# Shaping a minibinder against a helical face of tRNA-specific adenosine deaminase

An aspartate sits midway along a helix of bacterial tRNA-specific adenosine deaminase, with an arginine about a turn away on either side. Leucine, valine and alanine side chains lie nearby, along with a strand and a glutamate from another helix. This mixed surface is the target for a helical minibinder of 77 residues.

Target sequence: MKIQGVRVPVQTEDEYFMRQALDLARVAGAAGEVPVGAVMVRESRIVGCGHNCPVTTVDPTAHAEIRALRDAASRVGNYRLPGCTLYVTLEPCVMCIGAMFHARITRLVYAANDPKTGVCGSLLDLPADTRLNHHLMVSQGVLADEAGTLLKQFFIAKRGIKERNTS

Starting binder sequence: MSPLERAWAEHAPEPLDDRARELLDELLEVMRRLGPSVEAYMEARAKFAARGLDDETIHLVFSGLIDEVQAEREAAQ

Structure prediction before any mutation:
Amino acid sequence: MKIQGVRVPVQTEDEYFMRQALDLARVAGAAGEVPVGAVMVRESRIVGCGHNCPVTTVDPTAHAEIRALRDAASRVGNYRLPGCTLYVTLEPCVMCIGAMFHARITRLVYAANDPKTGVCGSLLDLPADTRLNHHLMVSQGVLADEAGTLLKQFFIAKRGIKERNTS
Amino acid sequence: MSPLERAWAEHAPEPLDDRARELLDELLEVMRRLGPSVEAYMEARAKFAARGLDDETIHLVFSGLIDEVQAEREAAQ
């Protein structure tokens, strides 16, 4: 099948898998990490999981996407992951998009936009660059409000600023 | 009632009886032993699934599990 555009419609099962990525985002938050979670799916089965953990692991590359890619590659026994969809709760940065291109995954689905470091439509649109993107398709916005709320609450708590309207 | 117990009572297909409480205590011990981690999540998910919870229910009860872990960590400070 020949794919013409990089943006593809949201699918029925996308919310199901994004909820599991959100569960992992909450795990990251509970560990004191920026709450981002990811799951890798092939043939409607989760083949890899990860959450953001650069502080805990002392590893600047330990983003949810990278951890999910590594987990999936290990389980599958191959660093190339064709037919896989990566679900992540936050728009990927340049590092993670580059890793996805190398892994040859088929599809990326993300929830919340990241205006500060996102490169899938915010700062840049690397998936739209045909010189870089081999065949990665993108869907966005799945459970974006829930993902965004989780991130906002984390950063408010991190700054020591409490919401004045909680009473 | 704790966040985890409330989540079970509100969403699980079974009542919050002694059997349910034993499962929830076991899951809290997993989270205390492993910390918040992929391994803890996978173990918790497997135990909820073995108990017959569907995926939506697992998500909701798991949110309560995480809320309780966070409350315990804050109380320990």

None of these binders has been made or assayed, so all structures and effects on binding are predictions. Each candidate carries one or more replacements in the binder and is compared with the current lead. The first lead is the starting design, which the modelling cannot place on the target with confidence.

## The binder's third helix and its partners

The first candidate, M42T in the third helix, is predicted to be advantageous. The binder now settles into a defined position, although its Thr42 makes no lasting contact with the target. The contacts therefore do not explain the gain, which may be an indirect effect of the shorter side chain. This candidate becomes the current lead.

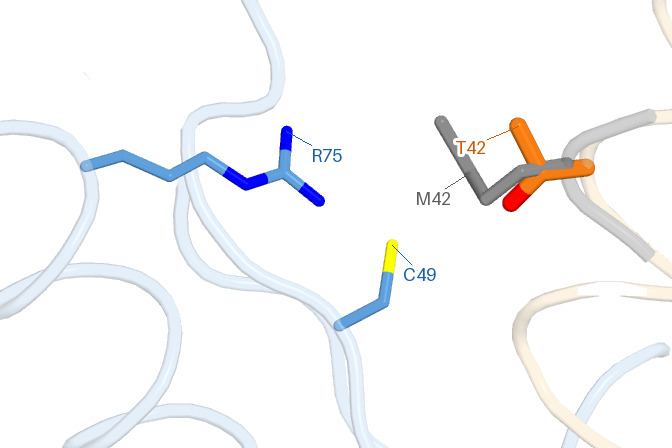
M42T near target Cys49 and Arg75, with the old side chain in gray, the new one in orange and the target's residues in blue. Each close-up shows one of several predicted models, with close polar atoms joined by dashes; the text counts only contacts that most of the models share.

V38I/R45Y, in the same helix, is computed to be highly unfavorable. In the current lead, Val38 rests against target Cys49, while Arg45 lies along target Gln20 and hydrogen bonds to it. The candidate has no reliable placement. Isoleucine adds bulk and tyrosine exchanges a flexible cation for a ring, but their effects cannot be separated.

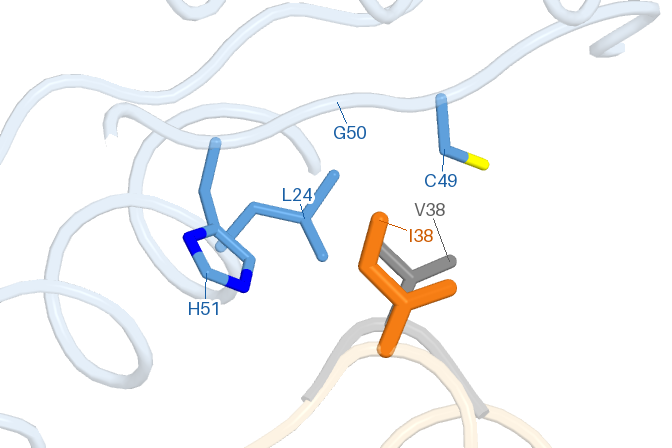
V38I beside target Leu24, Cys49, Gly50 and His51.

Y41F/E74Q is predicted to be tolerated, with essentially no change. The binder's Phe41 covers target Asp23 and Leu24 just as tyrosine does, suggesting that the hydroxyl is dispensable. At position 74, in the fourth helix, neither glutamate nor glutamine consistently reaches the target. The current lead stays as it is.

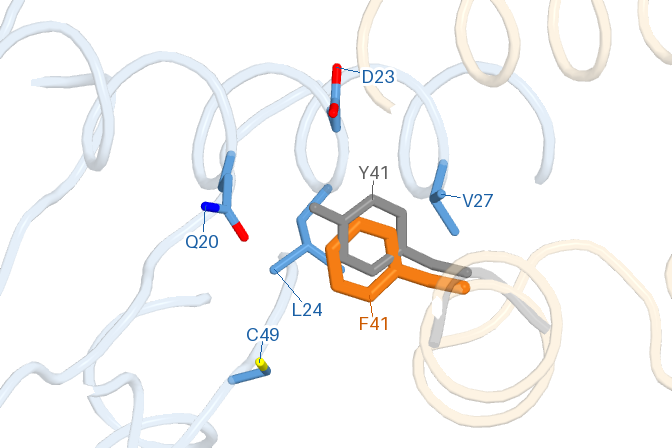
Y41F among target Gln20, Asp23, Leu24, Val27 and Cys49.

The pairing Y41F/I66M is computed to be strongly favorable. In the fourth helix, Ile66 only grazes target Arg26, Val27 and Ala30, whereas Met66 fits against Arg26 and Val27. Phe41 adds target Gln20 to its contacts with Asp23 and Leu24. Salt bridges also appear, from binder Arg45 to target Asp23 and from binder Asp55 to target Arg19.

Flexible methionine plausibly suits a surface formed by a valine and an arginine's hydrocarbon stem. It is never tested alone, however, so the credit belongs to the pair. Both replacements join Thr42 in the current lead.

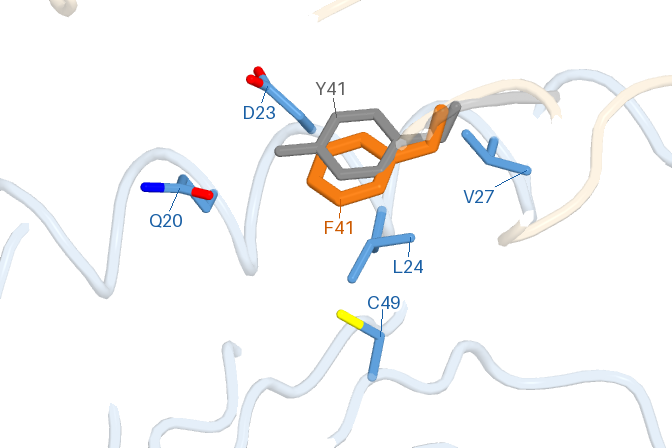
Y41F, here accompanying I66M, with target Gln20, Asp23, Leu24 and Val27.

Reverting position 42 with T42M is predicted to be severely damaging. Methionine brushes target Cys49 and Arg75, which threonine does not steadily touch, but the bridge from binder Asp55 to target Arg19 disappears. The longer side chain may shift how the binder sits. Threonine is preferred in both backgrounds examined, and it stays.

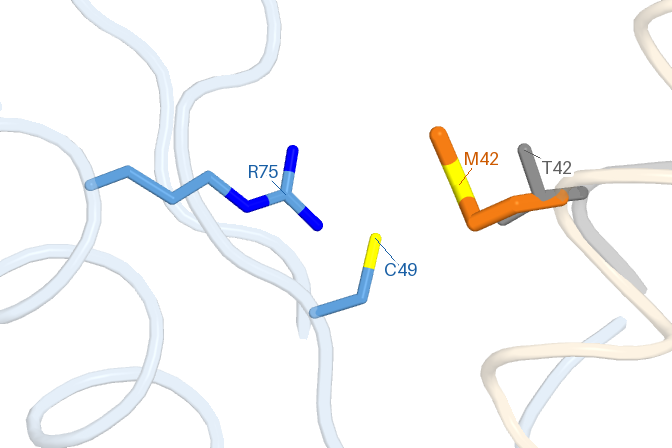
T42M with target Cys49 and Arg75.

## Along the target helix, from Tyr16 to Val27

F62V, in the binder's fourth helix, is computed to be very unfavorable. Phe62 lies across target Asp23 and Val27, which are a helical turn apart. With valine, no dependable complex emerges. A small branched side chain probably cannot span the surface that the ring covers, so Phe62 is retained.

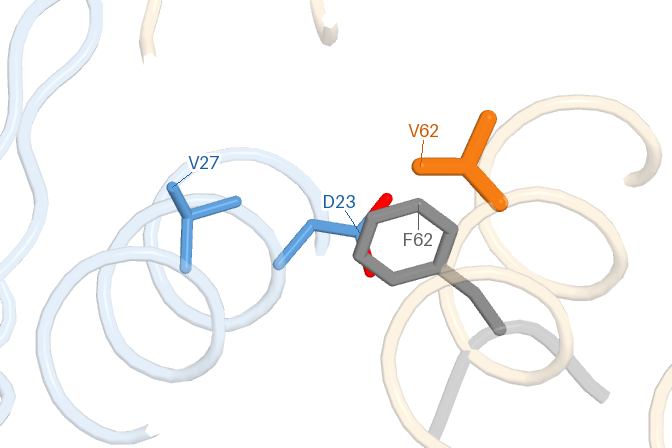
F62V opposite target Asp23 and Val27.

For the candidate D55I, the predicted effect is heavily damaging. Near the start of the fourth helix, Asp55 leans on target Tyr16 and pairs its charge with target Arg19. Isoleucine offers hydrocarbon surface but cannot form a salt bridge, a likely reason why the binder's position becomes uncertain. The current lead keeps its aspartate.

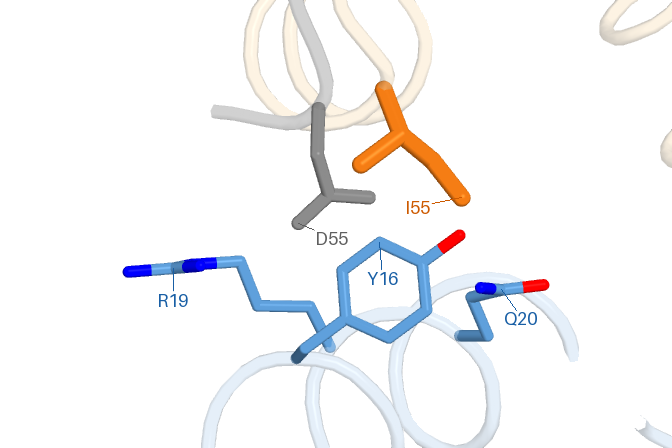
D55I, superimposed on the current lead's pose, with target Tyr16, Arg19 and Gln20.

F41R/S63V is also computed to be strongly unfavorable. The current lead sets Phe41 against target Gln20, Asp23 and Leu24, while Ser63 in the fourth helix touches and hydrogen bonds to target Arg26. The candidate gives up both the ring and the hydroxyl and cannot be placed reliably. Either loss could matter, and the possibility of pairing arginine with target Asp23 does not rescue it.

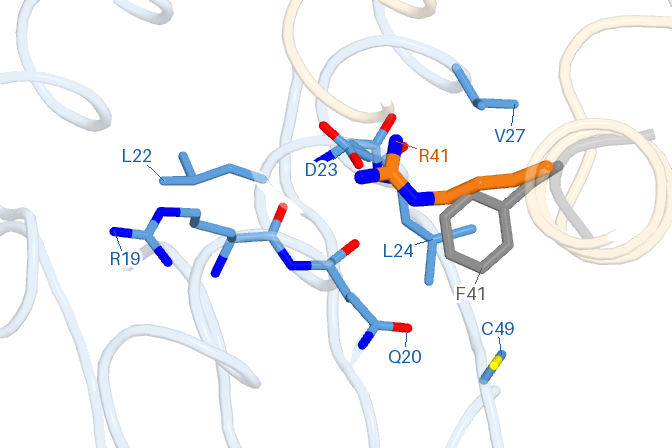
F41R, superimposed on the current lead's pose, with target Gln20, Asp23, Leu24 and Val27.

The double replacement S37Y/F41I is predicted to be very damaging. Ser37, in the loop before the third helix, only skims target Val27 and His51, while Phe41 provides the packing just described. No convincing binding arrangement remains. Tyrosine may crowd the loop, or isoleucine may be a poor substitute for a flat ring, but this candidate cannot tell us which.

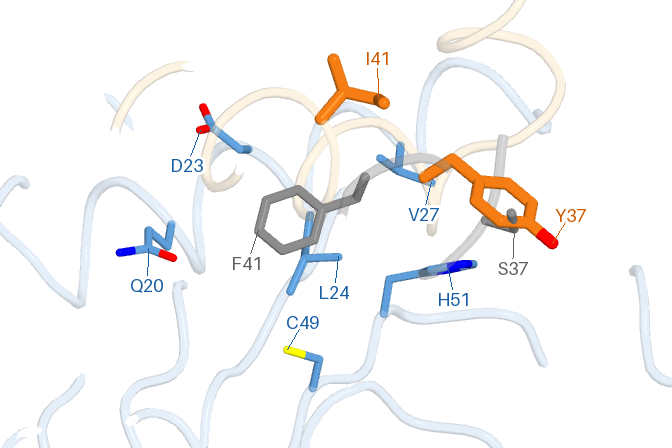
S37Y/F41I, superimposed on the current lead's pose, with target Asp23, Leu24, Val27 and His51.

H59F, in the fourth helix, is computed to be highly unfavorable. The binder's His59 nestles among target Arg19, Asp23 and Glu146 and hydrogen bonds to both acidic residues. Phenylalanine keeps a ring but lacks the nitrogens that make these bonds, and the modelled complex loses definition. This position appears to need polar groups as well as shape.

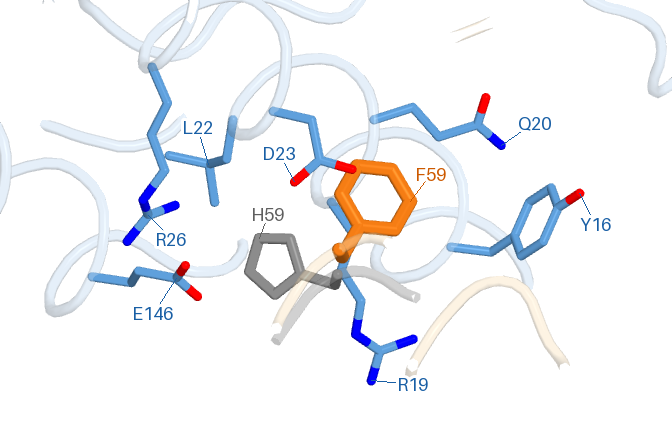
H59F, superimposed on the current lead's pose, with target Arg19, Asp23 and Glu146.

Enlarging the ring with F41W is predicted to be severely damaging. Trp41 preserves the contacts with target Gln20, Asp23 and Leu24, reaches Cys49 and hydrogen bonds to Asp23. Binder Arg73 also meets target Ala31, but binder Val38 loses its contact with Cys49. The larger ring may displace its neighbor, although the contacts hardly explain so large a penalty. Added interactions do not guarantee a better design, and Phe41 stays.

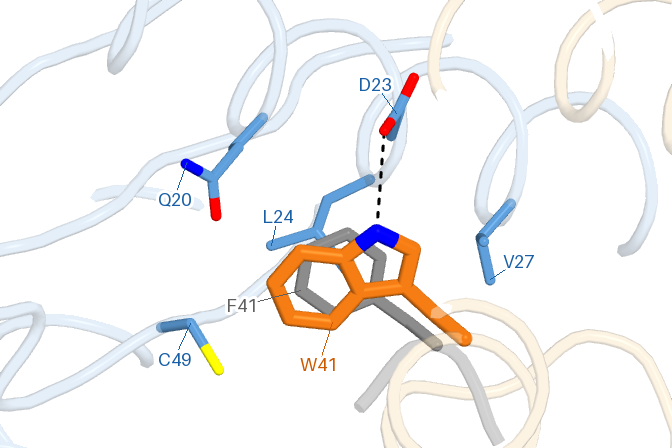
F41W with target Gln20, Asp23, Leu24, Val27 and Cys49.

R45A is computed to be very unfavorable. In the current lead, Arg45 lies against target Gln20, hydrogen bonds to it and forms a salt bridge with target Asp23. Alanine has neither the reach nor the charge for these interactions, which probably explains why the candidate finds no trustworthy placement.

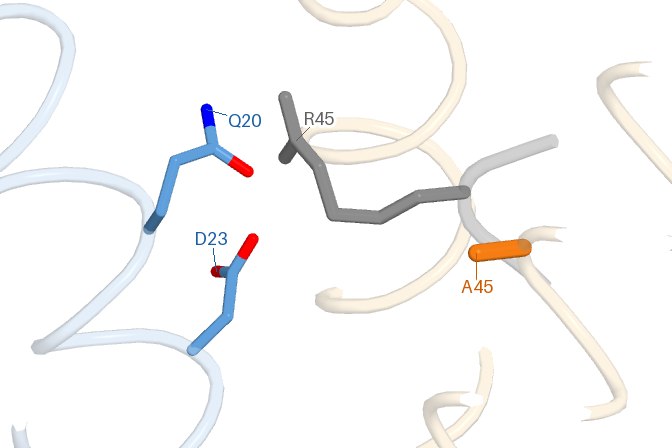
R45A facing target Gln20 and Asp23.

## Around the target's Val27, Gln20 and Arg26

M31F, in the binder's second helix, is predicted to be advantageous. Met31 has no persistent contact with the target, while Phe31 just reaches target Val27. Elsewhere, binder His59 gains a hydrogen bond to the backbone of target Arg19. Since the direct contact is so light, the ring may act mainly by adjusting how the binder's helices sit. Phe31 is carried into the current lead.

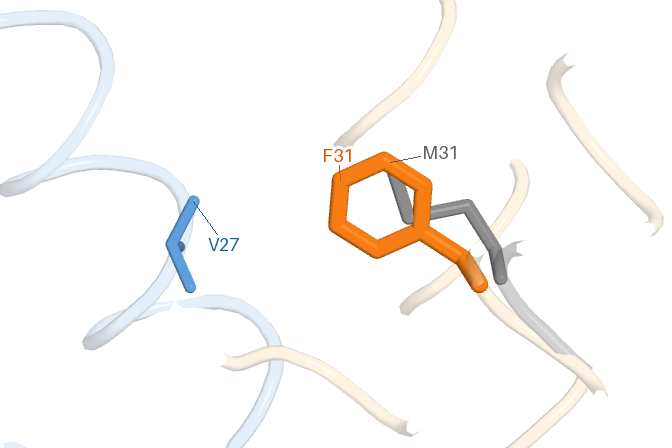
M31F near target Val27.

The candidate R45M is computed to be unfavorable. Methionine only brushes target Gln20 and Asp23 and cannot maintain arginine's salt bridge. Binder Phe41 gains contact with target Val27, but Asp55 loses its bridge to target Arg19, and His59 loses both its bond to the Arg19 backbone and its packing against target Glu146. Together with the alanine result, this suggests that length alone cannot replace the charge. Arg45 remains.

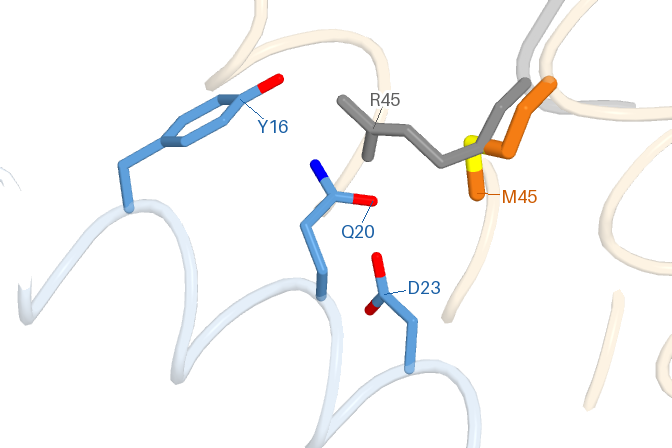
R45M with target Tyr16, Gln20 and Asp23.

S37A, in the binder's loop, is predicted to be strongly damaging. Ser37 makes only glancing contact with target Val27 and His51, yet removing its hydroxyl leaves the binder without a reliable position. These contacts do not account for the result. Serine just before a helix often caps it, so a structural role is possible, which would also fit the earlier candidate carrying tyrosine here.

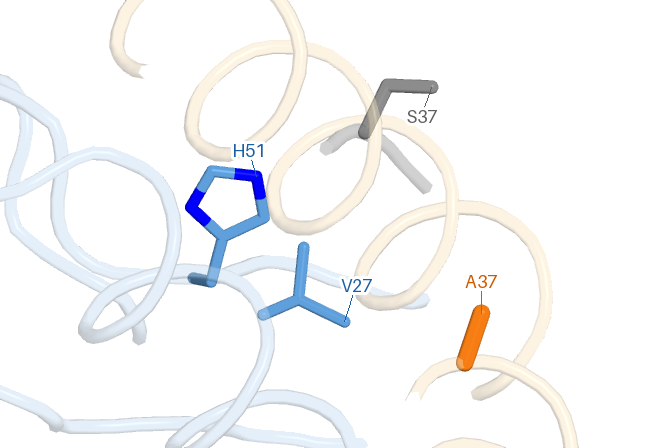
S37A, superimposed on the current lead's pose, with target Val27 and His51.

S63W/Q70L, both in the fourth helix, is computed to be highly unfavorable. Like serine, Trp63 touches target Arg26, now with a backbone hydrogen bond, and it also bonds to Asp23 and reaches Leu150. Leu70 only grazes target Ala30, against which glutamine fits well. Binder Asp67 gains a salt bridge to target Arg26, but His59 loses its bond to the Arg19 backbone and its packing against Glu146. Disturbing the histidine may outweigh the additions, though neither replacement can be blamed alone.

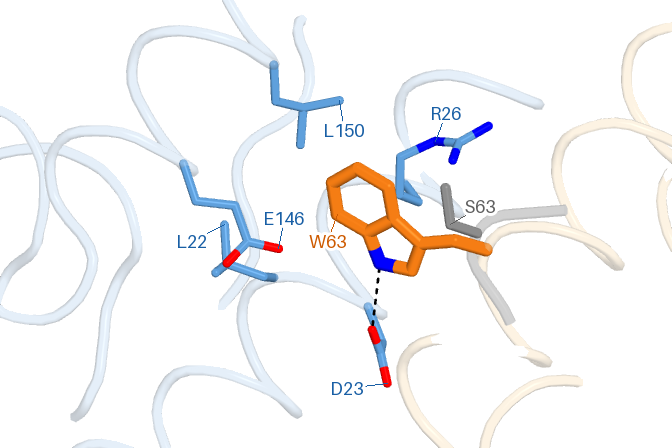
S63W with target Leu22, Asp23, Arg26, Glu146 and Leu150.

## The interface as a whole

The best design is the lead carrying M31F/Y41F/M42T/I66M. It is predicted to be far better than the starting design, and its interface is modelled with confidence.

Final binder sequence: MSPLERAWAEHAPEPLDDRARELLDELLEVFRRLGPSVEAFTEARAKFAARGLDDETIHLVFSGLMDEVQAEREAAQ

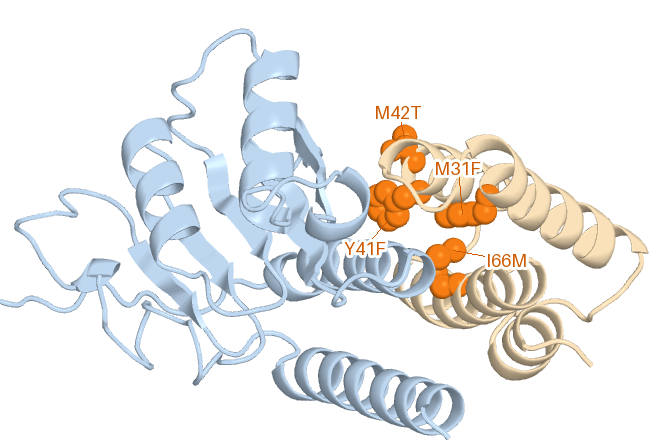
The final complex, with the target in pale blue, the binder in pale orange and the side chains that differ from the start as orange spheres.

The predictions favor a binder that surrounds the target's Asp23 with both polar partners and rings. The polar partners are Arg45, which forms a salt bridge to it, and His59, which hydrogen bonds to it, to target Glu146 and to the backbone of target Arg19. An aspartate at binder position 55 complements the Arg19 side chain. Each nonpolar replacement tried at these three positions is computed to be unfavorable.

Toward the target's Leu24 and Val27, the predictions favor phenylalanine at binder positions 41 and 62, with Met66 against target Arg26 and Val27. Binder Ser63 hydrogen bonds to Arg26, Val38 meets target Cys49 and Gly50, and Pro36 and Gln70 cover the area around target Ala30, though none of these is tested singly.

Positions with little direct contact matter too, and here the predictions favor Phe31, Ser37 and Thr42 in the binder. They argue against methionine at 42, alanine at 37, valine at 62 and tryptophan at 41, and against adding contacts at the expense of the polar network around the target's Arg19, Asp23 and Glu146.